# Mutational analysis of a minibinder against venom allergen 2

The target was venom allergen 2 from Solenopsis invicta.

Target sequence: DNKELKIIRKDVAECLRTLPKCGNQPDDPLARVDVWHCAMAKRGVYDNPDPAVIKERSMKMCTKIITDPANVENCKKVASRCVDRETQGPKSNRQKAVNIIGCALRAGVAETTVLARKK

Starting binder sequence: DKEKLQEYTLKFLEFMDDADDLQDLINKYPNDPDAAKYAKLLDKEVDKQKDEFRKVLKSIPSNISDKIKDMQKAINKVQKLVNEFEAKAEARSS

Modelled complex:
């Protein structure tokens, strides 16, 4: 069934409705880093700041919210690379999580989740 | 324009949830003689709305209020298909 896809769409919609709009955000609501960070945080992806745990949970989300096998594998590769890149250095855990999402959005992963459908 | 694009996006997410509801219903009654018919109707509407959604996000149109109305019509259509198929399938399986 489509239970996991319905959950992520619900979380994205709630985040979109509740997060404040700022003038320097992208026009495309699904390009907003804050919206996707909010949605992924609701799923517990960033509850443990250990990069290995964030990577594992991010890759698990790929399998839950994407249906095409090639897109799942790409999402996993992007998640792994983005975690490795964005968890370096002295930034706060929240800023690291935000930066991971930004990295993933620049790689185009959000489009494959929004259009996902399980028949 | 940002507010309307957000409204359109929220409607699209609602449409996809309703589409998933119909798909789940079809999968619950795979041997129903109308299952293939409703699956085709659903696939056609989903393909149409996905294509329009991609176009709107790529090139935000001046007529986005019309797109919001079109998406609401698509939502209503899928909800009607759910009600129609559910009534038929449940009656046949009882």
């Amino acid at each position: 069934d489509n239970k996991e896809l319905k959950i992520i769409r619900k979380d994205v919609a709630e985040c979109l409705r509740t997060l404040p709009k700022c003038g320097n955000q992208p026009d495309d609501p699904l390009a907003r880093v804050d919206v996707w960070h909010c949605a992924m945080a609701k799923r517990g992806v960033y509850d443990n700041p250990d990069p290995a745990v964030i990577k594992e949970r991010s890759m698990k989300m790929c399998t839950k919210i994407i249906t095409d096998p090639a897109n799942v594998e790409n999402c996993k590769k992007v998640a792994s690379r983005c975690v490795d890149r964005e968890t370096q250095g002295p930034k706060s855990n929240r800023q690291k999580a935000v930066n991971i999402i930004g990295c993933a959005l620049r790689a185009g992963v959000a489009e494959t989740t929004v259009l996902a459908r399980k028949k | 324009d940002k507010e309307k694009l957000q409204e359109y996006t929220l409607k699209f997410l609602e449409f996809m949830d309703d589409a998933d509801d119909l798909q789940d219903l079809i999968n619950k009654y795979p041997n129903d003689p109308d299952a293939a018919k409703y699956a085709k109707l659903l696939d056609k509407e989903v393909d149409k709305q996905k294509d329009e959604f991609r176009k709107v996000l790529k090139s935000i149109p001046s007529n986005i209020s019309d797109k919001i109305k079109d998406m609401q019509k698509a939502i209503n259509k899928v909800q009607k298909l759910v009600n129609e198929f559910e009534a038929k399938a449940e009656a046949r399986s009882s």

All structures and outcomes described here were computed rather than measured.

## Thr9Phe, Leu13Tyr and Leu42Glu

In binder helix 1, Thr9 lay against target Pro29 and Leu30, and Leu13 against target Arg9, Ala13 and Val114. Leu42, in helix 2, contacted target Arg117. The triple mutation was predicted to be strongly deleterious, leaving the starting design as the current lead. No reliable binding pose emerged. The aromatic rings may have crowded the interface, but no mutation was tested alone.

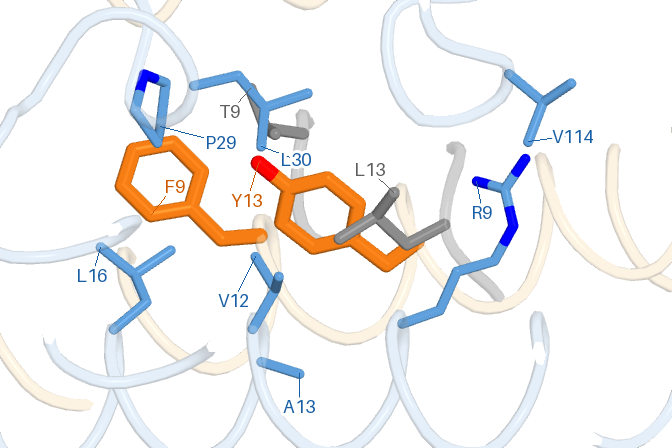
Leu13Tyr and Thr9Phe near target Arg9, Ala13, Pro29 and Leu30, with old side chains gray, new ones orange and target residues blue. These views use one predicted model apiece and draw its polar contacts as dashes; a bond that most other predictions lack is treated as absent in the text.

## Leu10Ser and Phe53Ile

Binder Leu10 (helix 1) covered target Ala13, Leu16 and Arg17, while binder Phe53 (helix 2) met target Leu30. With both replaced, the variant was predicted to bind far worse. Its placement was uncertain, possibly because the smaller side chains buried too little nonpolar surface.

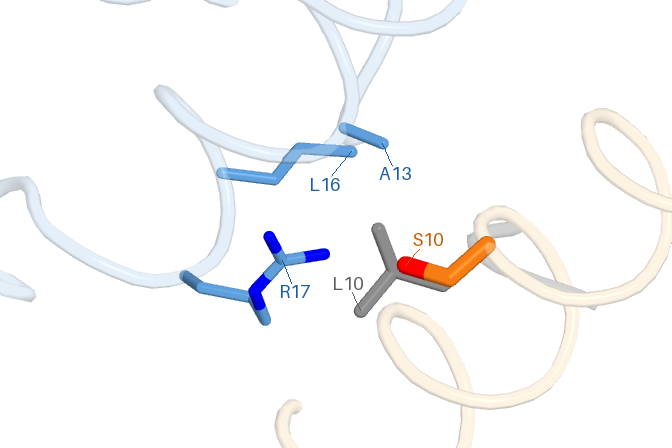
Leu10Ser beside target Ala13, Leu16 and Arg17.

## Leu10Ile

Binder Leu10, facing target Ala13, Leu16 and Arg17, was exchanged for its isomer. Predicted binding was worse. Ile10 kept the same partners, but binder Lys2 lost its contacts with target Gln25 and Asp27. Branching closer to the backbone may have altered how the helix sat.

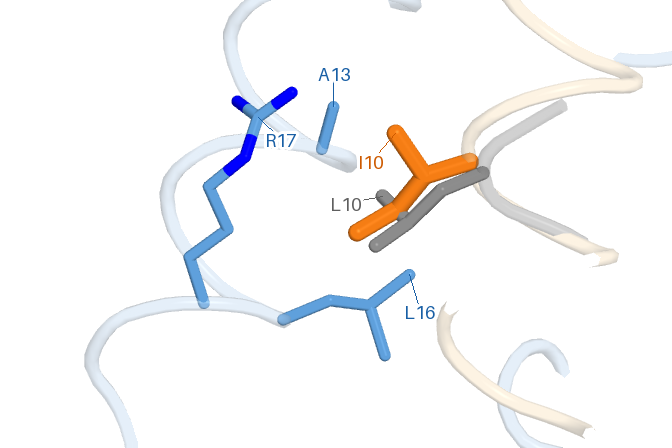
Leu10Ile beside target Ala13, Leu16 and Arg17.

## Leu5Lys and Thr9Glu

In binder helix 1, Leu5 and Thr9 both rested on target Pro29, and Thr9 also reached target Leu30. Introducing charges at both positions was predicted to be highly deleterious. The binder could not be placed with confidence, suggesting that this nonpolar patch disfavored charged partners.

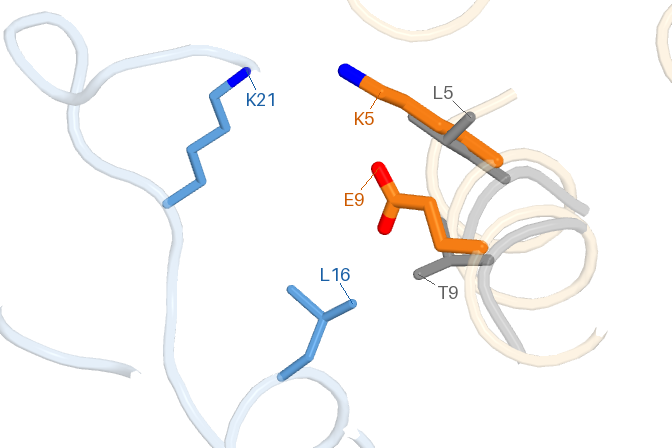
Thr9Glu and Leu5Lys near target Leu16 and Lys21, with the old binder superimposed on the new pose.

## Ala39Gln

Ala39, in binder helix 2, had no consistent target contact. The glutamine variant was predicted to bind much worse. Gln39 only grazed target Arg117, while binder Lys2 and Gln6 lost hydrogen bonds to the target backbone. The local contacts did not explain so large an effect.

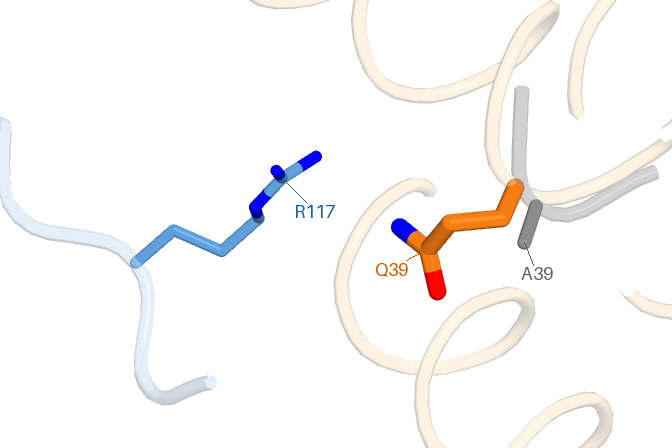
Ala39Gln near target Arg117.

## Leu42Tyr

Tyrosine replaced binder Leu42, which lay against target Arg117. The mutation was predicted to be strongly deleterious. Tyr42 made no lasting target contact, and binder Phe53 now met target Arg117, suggesting that the bulkier ring rearranged this part of the interface.

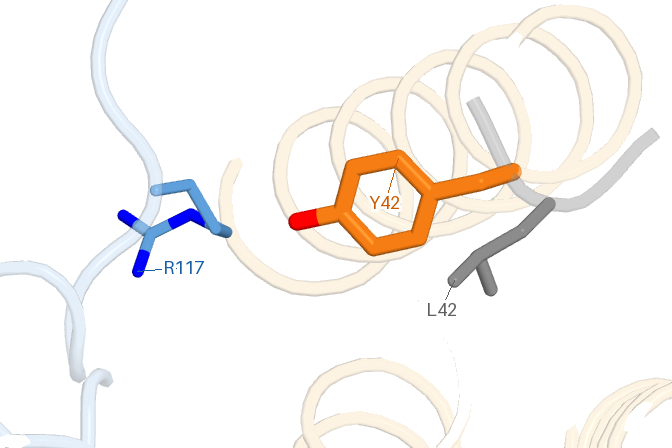
Leu42Tyr near target Arg117.

## Asp43Lys and Arg54Ser

In binder helix 2, Asp43 formed salt bridges with target Arg117 and Lys119, and Arg54 leaned on target Leu115. Far worse binding was predicted for the double mutation. Neither new residue engaged the target consistently. Lys43 was probably repelled by the basic C-terminus, although its effect was not isolated.

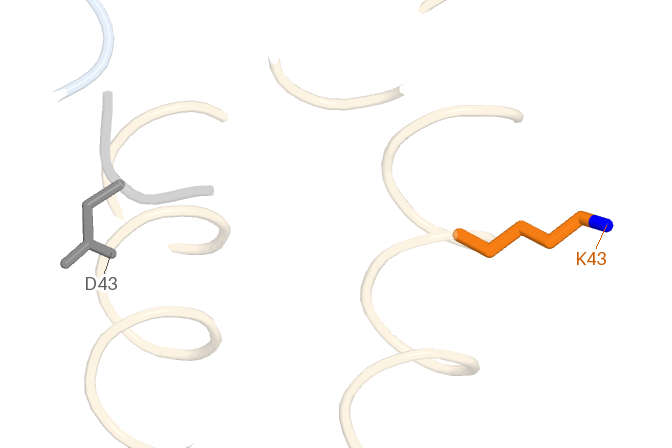
Asp43Lys, with the old binder superimposed on the new pose and no target residue near enough to draw.

## Asp43Glu, Lys50Gln and Val82Ala

Binder Asp43 paired with target Arg117 and Lys119. Binder Lys50 (helix 2) contacted target Leu115 and hydrogen-bonded to its backbone, whereas Val82 (helix 3) had no regular target partner. Together, the mutations were predicted to be highly deleterious. Gln50 kept the hydrogen bond, but Glu43 lost both salt bridges. Side-chain length may therefore have mattered at position 43, though Ala82 could also have loosened the binder's fold.

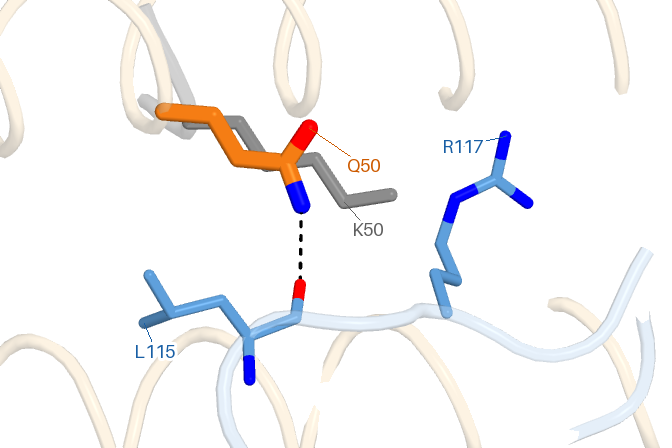
Lys50Gln beside target Leu115 and Arg117.

## Lys50Gln and Arg54Val

Binder Lys50 and Arg54 both touched target Leu115. This variant was predicted to bind slightly better and replaced the starting design as the current lead. Gln50 preserved both the packing and the backbone hydrogen bond, while Val54 only brushed target Leu115. No added contact explained the gain, but removing positive charges near the target's basic tail may have helped.

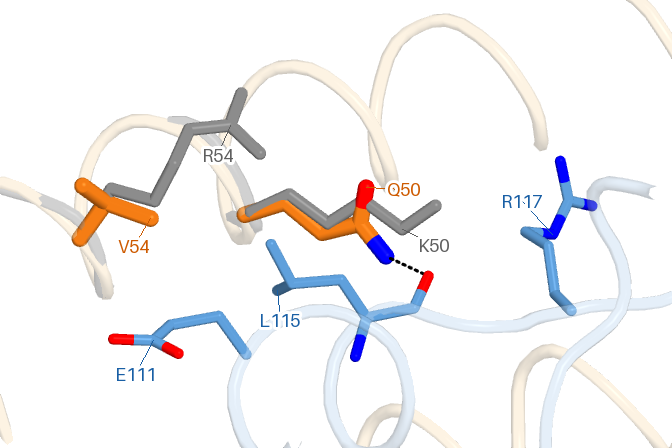
Lys50Gln and Arg54Val near target Glu111, Leu115 and Arg117.

## Gln6Thr, Thr9Val and Val54Lys

In the current lead, Gln6 (helix 1) contacted target Leu16 and hydrogen-bonded to target Lys21. Binder Thr9 sat on target Pro29 and Leu30, and Val54 skimmed target Leu115. The combination was predicted to be beneficial and was carried forward.

Thr6 made only marginal contacts, Val9 retained threonine's partners, and Lys54 restored packing against target Leu115. Valine resembles threonine in shape but has a methyl in place of the hydroxyl, which plausibly suited the nonpolar patch. The individual contributions remained unresolved.

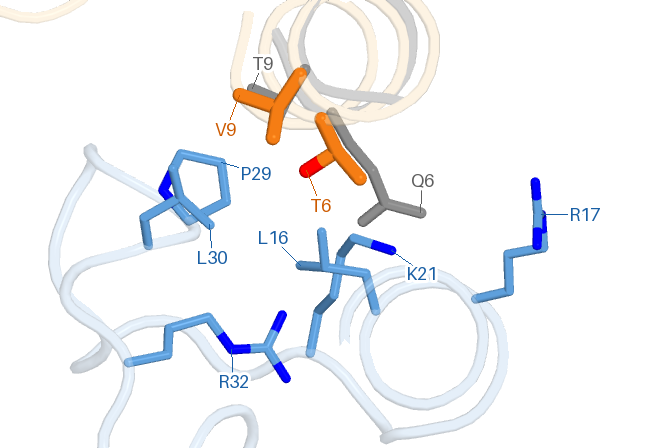
Thr9Val and Gln6Thr near target Leu16, Lys21, Pro29 and Leu30.

## Glu3Asp, Met16Asn and Asp24Ser

Along binder helix 1, Glu3 lightly touched target Lys21, Met16 lay against target Arg9, and Asp24 made a hydrogen bond to target Asn2 and a salt bridge to target Lys6. The variant was predicted to bind far worse than the current lead.

Asp3 gained a salt bridge to target Lys21, and Asn16 added hydrogen bonds with target Arg9 and Ala116. However, Ser24 lacked the salt bridge, and binder Gln23 released target Arg117 and Lys119. These losses may have outweighed the new polar contacts.

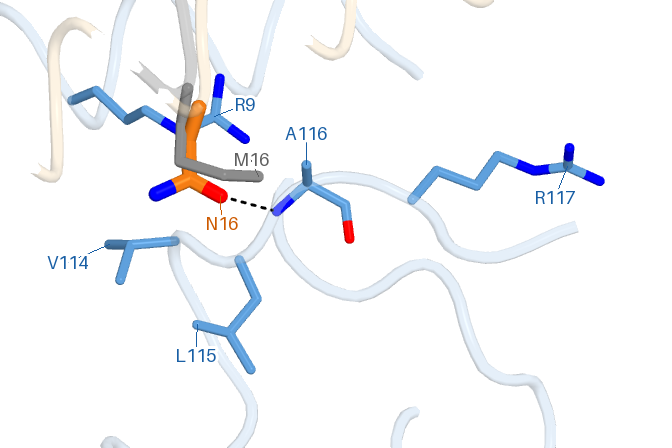
Met16Asn near target Arg9, Leu115 and Ala116.

## Leu5Phe and Asp17Tyr

Binder Leu5 contacted target Pro29, and Asp17, further along helix 1, formed a salt bridge with target Arg9. Making both aromatic was predicted to be strongly deleterious. No dependable pose was found, perhaps because of the added bulk.

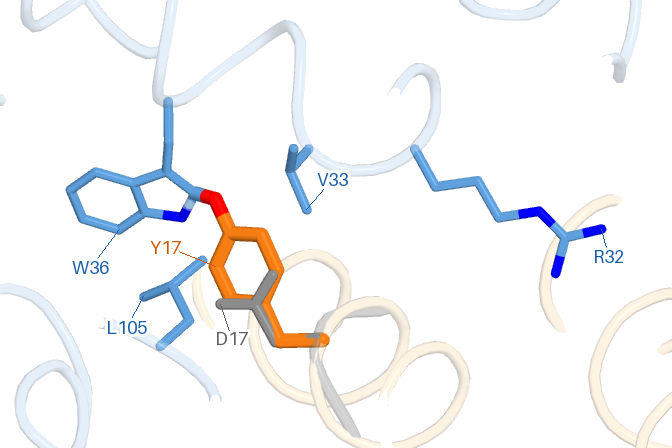
Asp17Tyr near target Arg32, Val33, Trp36 and Leu105, with the old binder superimposed on the new pose.

## Asp17Asn

Binder Asp17, paired with target Arg9, was changed to its neutral amide. Better binding was predicted, and the variant became the current lead. Asn17 packed against target Lys6 and Arg9, hydrogen-bonding to Arg9 and to the Lys6 backbone. Unlike aspartate, asparagine can both donate and accept side-chain hydrogen bonds, which likely more than repaid the lost salt bridge.

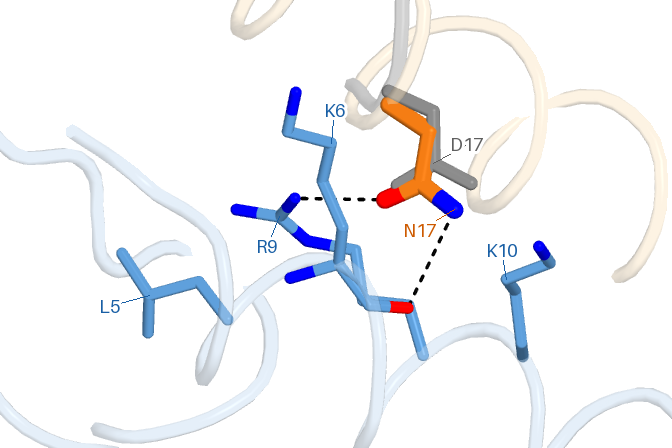
Asp17Asn beside target Leu5, Lys6, Arg9 and Lys10.

## Leu5Phe, Met16Gln and Ile60Arg

Binder Leu5 and Met16 rested on target Pro29 and Arg9, respectively, while Ile60, in a binder loop, scarcely reached target Asp27. These mutations were predicted to be highly deleterious and were not kept. Phe5 extended to target Asp27 and Asp28, Gln16 stayed on target Arg9, and Arg60 met target Asp28, while binder Thr6 lost its packing against target Leu16. These contacts offered no clear explanation.

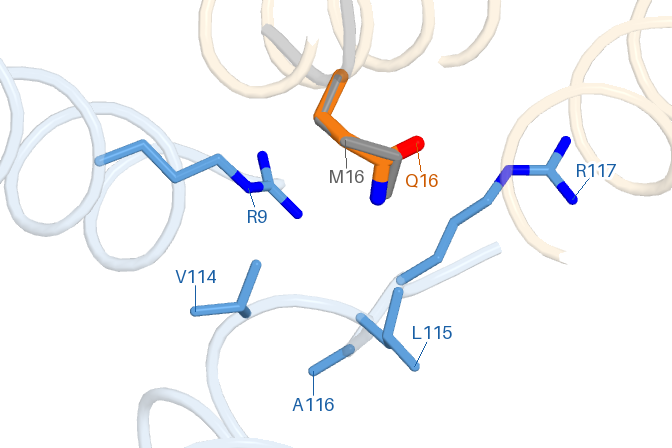
Met16Gln near target Arg9, Val114 and Leu115.

## The final design

The best design carried Gln6Thr, Thr9Val, Asp17Asn, Lys50Gln and Arg54Lys. It was predicted to bind far better than the starting design, with a confidently modelled interface.

Final sequence: DKEKLTEYVLKFLEFMNDADDLQDLINKYPNDPDAAKYAKLLDKEVDKQQDEFKKVLKSIPSNISDKIKDMQKAINKVQKLVNEFEAKAEARSS

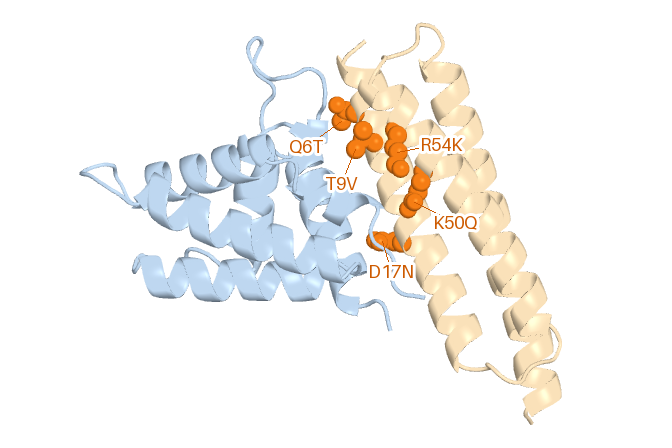
The final complex, with the target pale blue, the binder pale orange and side chains that differ from the start as orange spheres.

## What the predictions favored

The predictions favored moderately sized nonpolar side chains along binder helix 1: Leu5 and Val9 at the target's Pro29–Leu30 patch, Leu10 and Leu13 around target Ala13, and Met16 against target Arg9. Variants that put aromatic, charged or more polar residues at these positions fared poorly, though all carried several mutations. At position 10, even isoleucine alone was disfavored.

Target Lys6 and Arg9 were best matched by an amide at binder position 17, alongside the acidic Asp20, Asp21 and Asp24. In binder helix 2, the favored arrangement had Asp43 pairing with target Arg117 and Lys119, Gln50 and Lys54 against target Leu115, and Phe53 on target Leu30 and Val114.

The predictions argued against glutamine at binder position 39, tyrosine at 42 and, less directly, lengthening Asp43 or reversing its charge. Additional contacts alone were not a reliable sign of better predicted binding.